Reading a nanobody's interface with RimM, one mutant at a time

The target is the ribosome maturation factor RimM from Oscillibacter, possibly just one domain of it: MKCEFVPVGRIVGVHGIRGELRVLPLEGGADFLSGFKTFYLDGQAAVPAACRVHKGMALLKLEGVEDRTAAEALRGKELLVRRGDARLPAGEYFDAELLGLDVYDGETGDCVGELVRVDRYPASKVYTVRGVKEFLVPAVKDAFILGVDLENNRMDIRMWEGLAE

The starting binder is a nanobody (VHH): QVKLEESGGGLVQAGGSLRLSCAASGSTSGIDEMGWFRQAPGKEREFVADIEFDDGEIYYADSVKGRFTIYRDNYKNTVYLQMNSLKPEDTAVYYCNADFFAIGKQYWGQGTQVTVSS

Modelled complex:
């Protein structure tokens, strides 16, 4: 139901020779990653020593990761945080929190399916809803996404011509 | 896909020099850095050198600093490793690496053997 841990970054490379990790942010941009006191890698706590923004990614220094070889061994791993340590603006949610929501037509109140996938593109985000068949909803607040209620496992959307099937 | 072709390996006496080349071909647009790693028998692969394509930043492993020089041909997507003052402990298979940060993917060459005899 609610996630205790959420992924916030993926280690995509290494910078320099002193163990800096190149982290692609999954939520909130690169500077969002600098606000956490503890990350989790493979279920183990990983304590940041420094974090700075570099070319749309974070350069993250973890305690105990001191050279290039150690850093290269972490390539491909996801960084998670406790959900309670993350602060998103009001009305914003991690993608992982939205998966599995029951989706309703905001005008009729009818359930139209379940949110099963979030896809991110350079200028947009799109939800896949699975009802009688799968359809796509642009993740645009007020135009298509009318509300999210995590406590009741619910998302309300604006149905538009071409979604009904 | 990217294909990396190394050349320049061989047998050399201690104190000698070799120059390795790595040419990238295929979908090379967007390579963020290229570099060299090496692996001696029975050891883990270790970093040797790299060069970032955007700003030209260069890093060397401490064990080769001052002896090895990495440089790039700006027009060919080719990197070179000039290896001077070679030591028997430099004996290894040397692998070229190309890294695409935005997609989290790296490509490797087949490796070229460098053997330094005493």
């Amino acid at each position: 139901m609610k996630c205790e841990f959420v992924p916030v970054g993926r280690i995509v490379g290494v910078h320099g020779i002193r163990g800096e990790l190149r982290v692609l942010p999954l939520e909130g941009g690169a500077d969002f990653l600098s606000g956490f006191k503890t990350f989790y890698l493979d279920g183990q706590a990983a304590v940041p020593a420094a974090c700075r923004v570099h070319k749309g990614m974070a350069l993250l220094k973890l305690e105990g990761v001191e050279d290039r070889t150690a850093a290269e061994a972490l390539r491909g791993k996801e960084l998670l945080v406790r959900r309670g340590d993350a602060r998103l603006p009001a009305g914003e949610y991690f993608d992982a929190e939205l998966l599995g929501l029951d989706v309703y037509d905001g005008e009729t109140g009818d359930c139209v399916g379940e949110l099963v996938r979030v896809d991110r593109y350079p200028a947009s985000k799109v939800y896949t809803v699975r009802g009688v068949k799968e359809f796509l909803v642009p993740a645009v607040k007020d135009a298509f996404i009318l509300g999210v209620d995590l406590e009741n496992n619910r998302m309300d959307i604006r149905m538009w011509e071409g979604l009904a099937e | 896909q990217v294909k990396l072709e190394e050349s320049g390996g061989g047998l050399v006496q201690a104190g000698g020099s070799l120059r390795l080349s790595c040419a990238a071909s295929g979908s090379t647009s967007g390579i963020d850095e290229m570099g060299w790693f090496r692996q001696a028998p029975g050891k883990e692969r270790e970093f040797v050198a790299d060069i970032e394509f955007d700003d030209g930043e260069i890093y060397y492993a401490d064990s080769v600093k001052g002896r090895f020089t990495i440089y790039r041909d700006n027009y060919k997507n080719t990197v070179y490793l000039q290896m001077n003052s070679l030591k028997p402990e430099d004996t290894a298979v040397y692998y070229c690496n190309a890294d695409f940060f935005a997609i989290g993917k790296q490509y490797w060459g087949q490796g070229t053997q460098v053997t330094v005899s005493s």

The site on RimM takes in strand residues such as V12, R22 and M57, loops at H15 to R18, K55 and R75, and a helical stretch bearing R68 and E72. It is rich in positive charge, and the nanobody meets it with its three CDR loops and part of its framework. Residues are numbered sequentially along each chain, not by an antibody scheme.

Every structure here, and every verdict on binding, is computed rather than measured. Each mutant is made from the template, meaning the best design so far, and compared with it. Mutations always refer to the binder.

Would D55→E be a step backward for this binder? Prediction: yes, binding worsens. The binder's D55, in CDR2, forms a salt bridge with the target's K55. Glutamate keeps the charge and adds one methylene, yet the mutant has no reliable bound structure. Its contacts cannot be read, but the result suggests that reach matters here as well as charge. D55 stays.

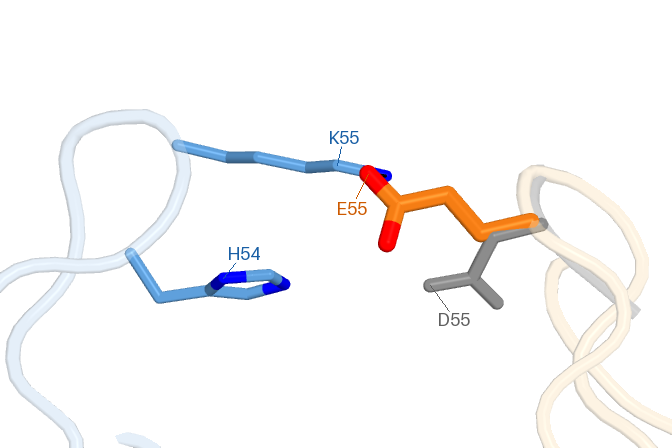
D55→E near the target's H54 and K55, with the old side chain gray, the new one orange and target residues blue, as in all the close-ups. Dashes in these pictures mark polar contacts in a single prediction; the text counts only contacts that most of the models share.

Is D50→N a gain-of-affinity substitution? Prediction: no, affinity is about unchanged. The binder's D50, also in CDR2, makes a salt bridge with the target's R68, while the neutral asparagine only grazes it. This bridge seems dispensable when a side chain of similar shape fills the spot. With nothing gained, the template keeps D50.

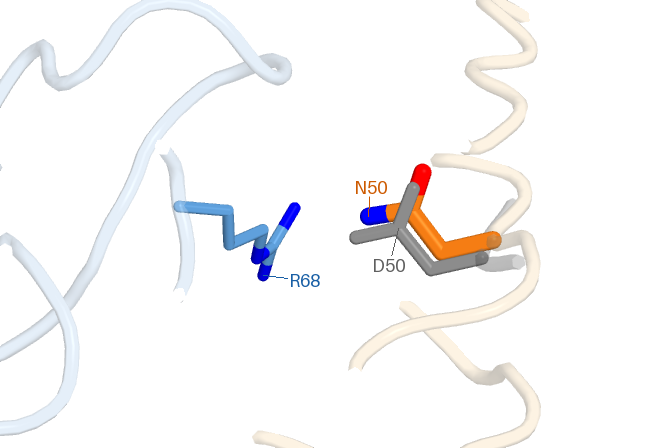
D50→N beside the target's R68.

Would the binder bind better or worse after G104→R? Prediction: much worse. Glycine 104, in CDR3, just brushes the target's V12, and with arginine the complex can no longer be modelled with confidence. A new positive charge may be unwelcome so near the target's R10, or the loop may miss glycine's flexibility. The mutation is dropped.

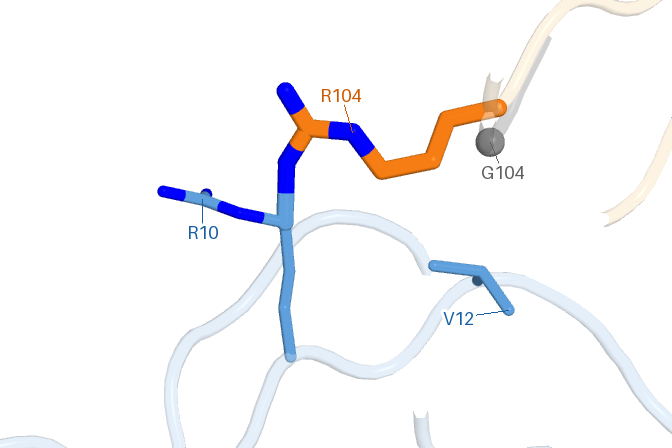
G104→R with the target's R10 and V12.

Would A102→L set the binder back? Prediction: no, it is a step forward. Alanine at this CDR3 position hardly reaches the target's L24 and M57, whereas leucine rests against M57. The longer side chain probably helps by covering nonpolar surface that a methyl group leaves open. This mutant becomes the template.

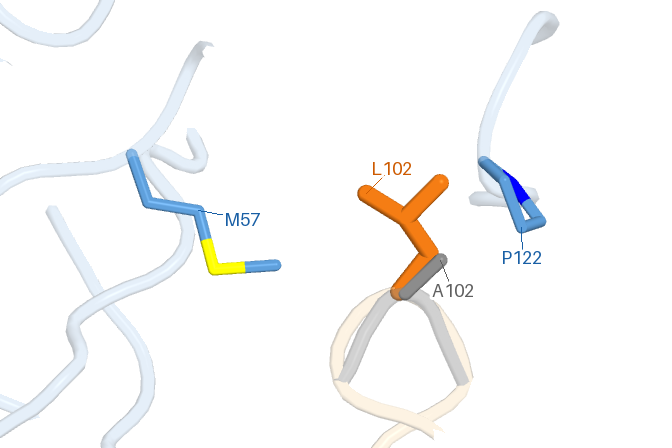
A102→L with the target's M57 and P122.

Does D99→H + L102→H raise affinity? Prediction: no, it reduces affinity sharply. In the template's CDR3, D99 forms a salt bridge with the target's R75 and L102 lies against the target's M57. Histidine offers neither a negative charge nor leucine's aliphatic surface, and no dependable binding arrangement emerges. Either mutation, or both, could be responsible, and neither is kept.

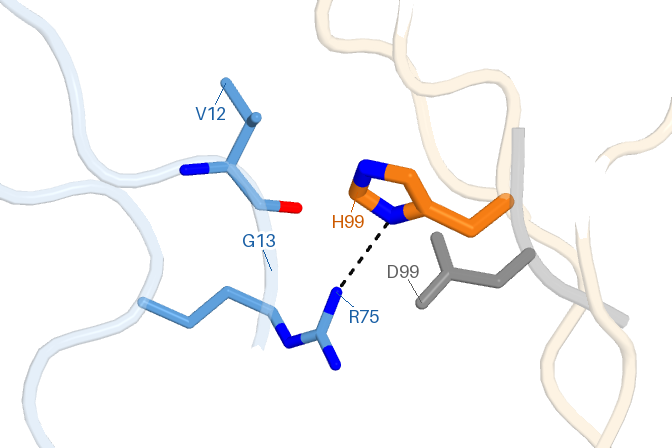
D99→H with the target's V12, G13 and R75.

Would binding be better or worse after D55→Q + Y59→L? Prediction: far worse. Glutamine removes the charge that pairs with the target's K55. Leucine removes the CDR2 aromatic ring that lies over the target's H15 and G16. The mutant's placement on RimM is too uncertain to interpret, and this pair alone cannot tell us which loss matters more. The template is unchanged.

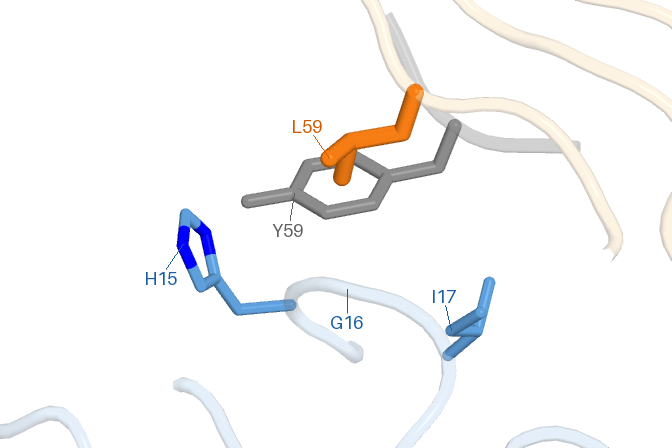
Y59→L with the target's H15, G16 and I17.

Would D50→Y be a step backward? Prediction: yes, a large one. The binder's salt bridge to the target's R68 is given up, and no trustworthy complex results. Recall that asparagine also gives up that charge at little predicted cost. The likelier problem is therefore bulk, with too little room for a tyrosine ring. D50 remains.

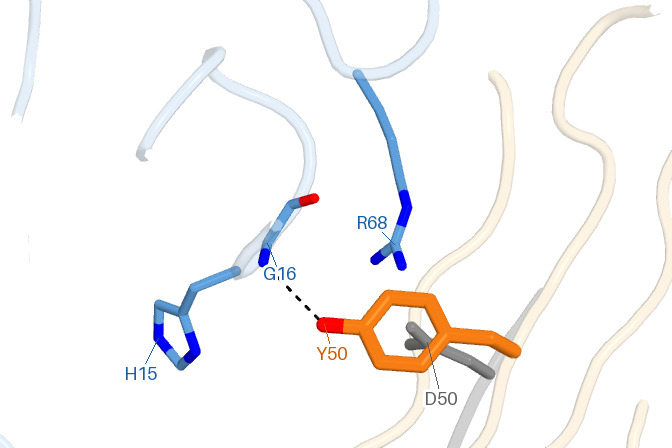
D50→Y with the target's H15, G16 and R68.

Is Y59→F + G104→Y a gain-of-affinity combination? Prediction: no, affinity stays about the same. The binder's F59 covers the target's H15 and G16 just as tyrosine does, so the hydroxyl looks unnecessary. Its Y104 leans on the target's R10 and V12, which glycine scarcely touches. Meanwhile the binder's K65 comes close to the target's R18, a pairing of like charges.

Gains and losses may be cancelling, and neither mutation is carried forward. Still, position 104 can evidently hold a large residue in this mutant, which points to charge more than size as the trouble with arginine there.

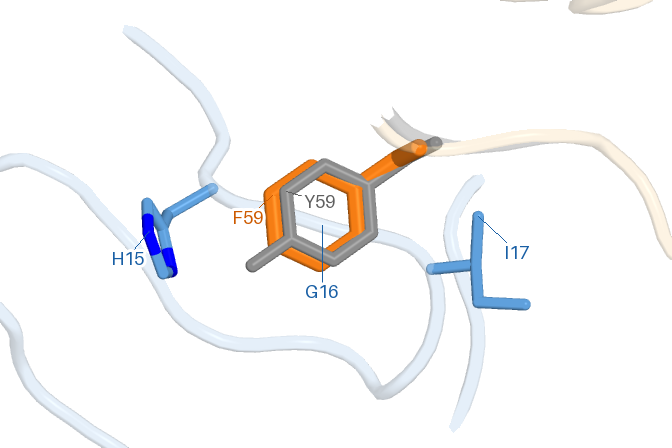
Y59→F with the target's H15, G16 and I17.

Would the binder do better or worse with F101→I + L102→P? Prediction: much worse. In CDR3, I101 still meets the target's R22 and M57, as phenylalanine does, and P102 still meets M57. Elsewhere, the binder's F47 gains a backbone hydrogen bond to the target's T69 and its D50 presses against R68, while its D54 stops packing against the target's K55.

These shifts do not explain so large a drop. Isoleucine lacks a broad, flat face and proline constrains the backbone, so either might spoil the loop's fit. Both are discarded.

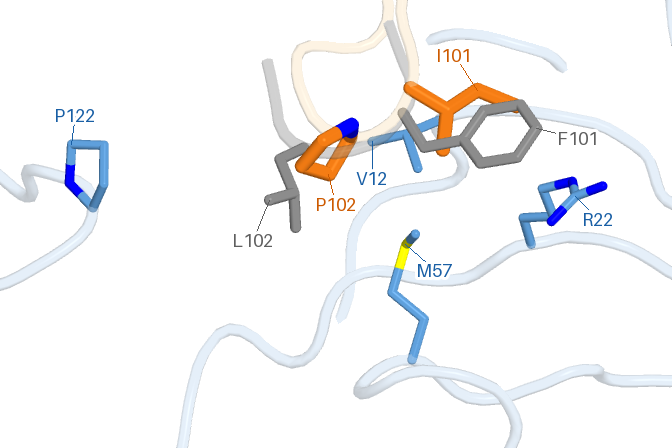
F101→I + L102→P with the target's V12, R22, M57 and P122.

Would Y59→L on its own be a step backward? Prediction: yes, binding worsens greatly. Without the binder's ring over the target's H15 and G16, there is no convincing bound structure. This mutation is thus enough to produce a drop like that of the earlier pair with D55→Q. Since phenylalanine preserves the contact, the inference is that a flat aromatic face suits this loop, where glycine leaves the backbone exposed. Y59 stays.

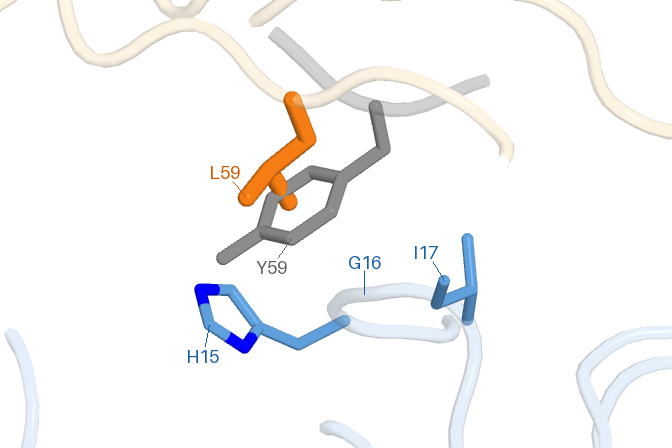
Y59→L with the target's H15, G16 and I17.

Is I58→E a gain-of-affinity substitution? Prediction: no, affinity is essentially unchanged. Although position 58 lies in CDR2, neither isoleucine nor glutamate keeps up any contact with RimM. Extra negative charge seems to do little for this basic site unless it finds a partner. The template retains I58.

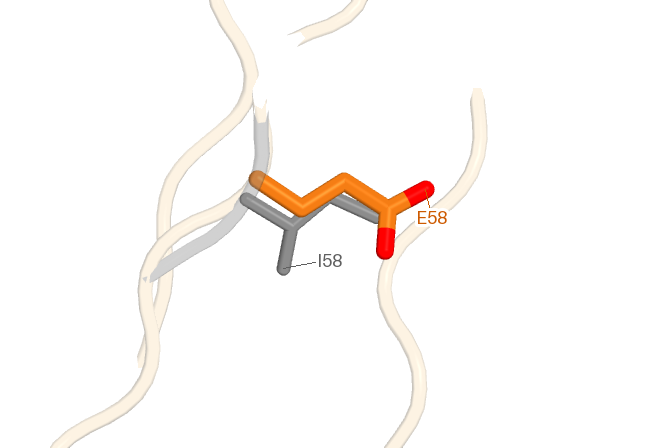
I58→E, with no target residue close enough to be drawn.

Would the binder bind better or worse after D55→F? Prediction: worse. Aspartate's salt bridge with the target's K55 gives way to a glancing touch from the ring. Aromatic rings can interact favorably with lysine, but this one apparently does not make up for the lost charge pair. It is not adopted.

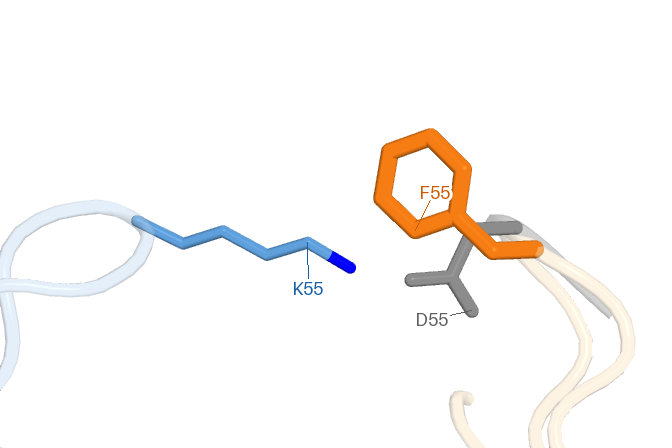
D55→F beside the target's K55.

Would D55→Y + L102→M move the binder backward? Prediction: yes, binding weakens. The binder's Y55 makes no lasting contact with RimM, so the bridge to the target's K55 is lost. Its M102 sits against the target's M57 much as leucine does. The contacts point to position 55, although the two effects are not separated here. Neither mutation is kept.

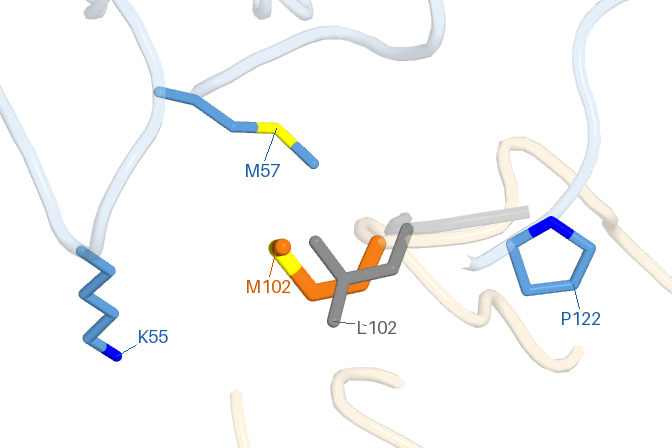
L102→M with the target's K55, M57 and P122.

Is Q106→R a gain-of-affinity substitution? Prediction: yes, affinity improves. The binder's Q106, in CDR3, hydrogen-bonds to the target's R75 and lies against it. Arginine keeps the packing and trades the hydrogen bond for a salt bridge with the target's E72, an acidic foothold in a basic site.

There are costs: the new charge sits near the target's R75, and the binder's E33 loses its bridge to the target's R68. The new ion pair appears to be part of what outweighs them. R106 joins L102 in the template.

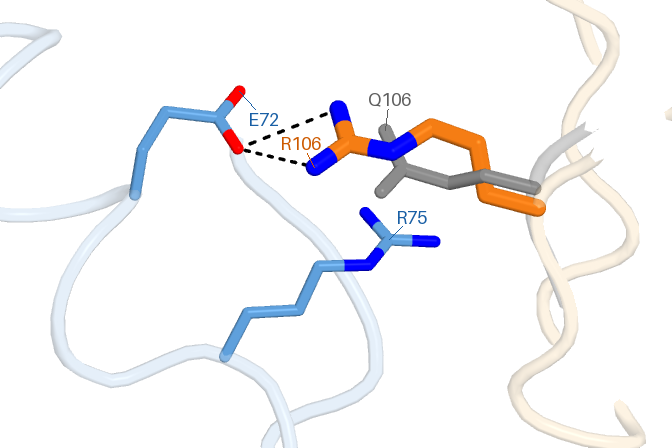
Q106→R with the target's E72 and R75.

Would this template bind better or worse after D55→Y alone? Prediction: far worse. This time the tyrosine does rest against the target's K55, but that is apparently a poor exchange for a salt bridge. Every replacement for the binder's D55 so far, alone or paired, has lowered predicted binding, which suggests a need for a side chain that is both short and acidic. The template keeps it.

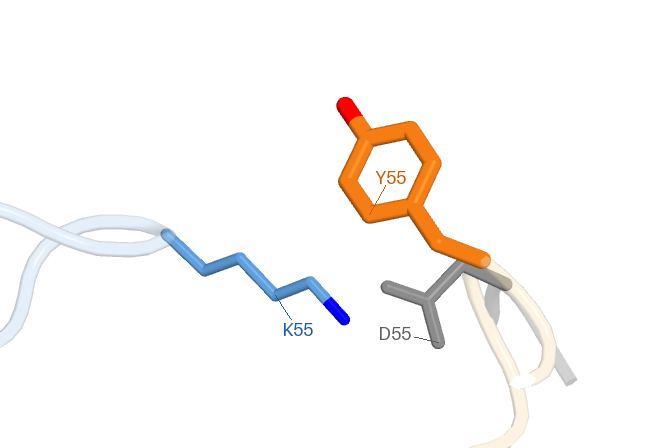
D55→Y beside the target's K55.

Would R106→K be a step backward? Prediction: yes, binding falls steeply. Lysine still bridges to the target's E72 and lies along R75, but its charge is now close to the target's R68 as well as R75. The binder's E33 regains its bridge to R68, while its Y59 loses contact with the target's H15.

A bridge to E72 is evidently not sufficient. Arginine spreads its charge over a flat group that can stack with other arginines, so it may tolerate these neighbors better than lysine's compact charge does. R106 stays.

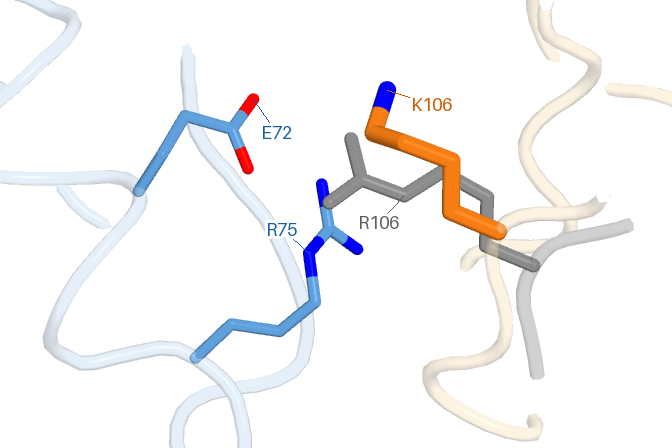
R106→K with the target's E72 and R75.

Is D99→E + L102→R a gain-of-affinity combination? Prediction: yes, affinity improves. The binder's E99 preserves the salt bridge with the target's R75. Its L102, which in this template only skims the target's L24, becomes an arginine that hydrogen-bonds to the backbone of the target's K55. The binder's F101 also gains contact with the target's G13.

Arginine's reach and a slight resettling of CDR3 could both contribute, and neither mutation can be credited alone. Both are carried forward.

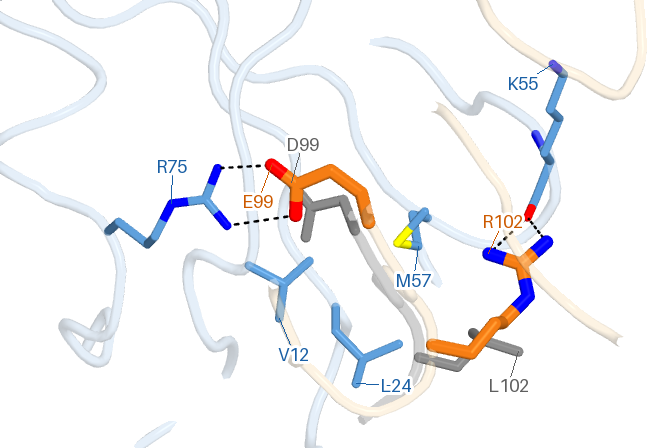
D99→E + L102→R with the target's V12, L24, K55, M57 and R75.

That mutant is the best design overall. It differs from the start by D99→E + A102→R + Q106→R, all in CDR3, and is predicted to bind far better, with moderate confidence in the modelled interface. Its sequence is: QVKLEESGGGLVQAGGSLRLSCAASGSTSGIDEMGWFRQAPGKEREFVADIEFDDGEIYYADSVKGRFTIYRDNYKNTVYLQMNSLKPEDTAVYYCNAEFFRIGKRYWGQGTQVTVSS

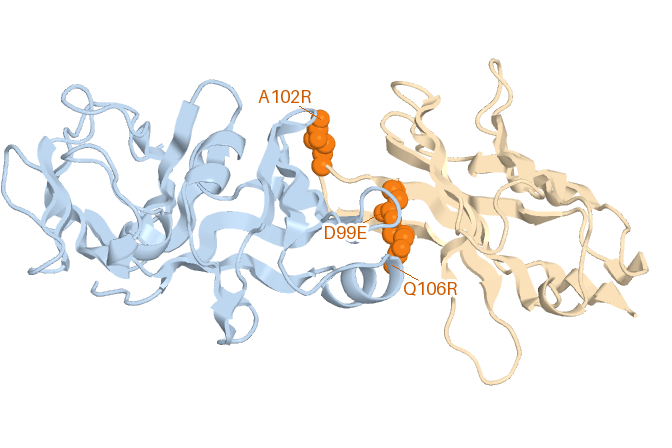
The whole final complex, with the target pale blue, the binder pale orange and the side chains that differ from the start shown as orange spheres.

What, then, does RimM want from a binder? The predictions favor acids placed to meet its basic residues: aspartate specifically at binder position 55 for the target's K55, and aspartate or glutamate at 99 for R75. The binder's E33, E52, D54 and D62 add bridges to the target's R22, K55 and R18, though they are never varied. Position 50, facing the target's R68, seems to need small size more than charge.

The predictions also favor an aromatic ring at binder position 59, over the target's H15 and G16. The best design keeps F101 against the target's V12, G13, R22 and M57, and the untested framework residues F37 and F47 against E72, I17 and R68. Binder position 102 does well with a side chain that reaches the target, either leucine on M57 or, together with E99, arginine at the K55 backbone. Position 106 prefers arginine, paired with the target's E72.

The changes the predictions argue against are replacing D55, a bulky ring at 50, leucine at 59, arginine at 104 and lysine at 106, along with the paired histidines at 99 and 102 and isoleucine at 101 with proline at 102. Keeping the right charge is no guarantee on this surface, since the length and shape of the side chain carrying it appear to matter too.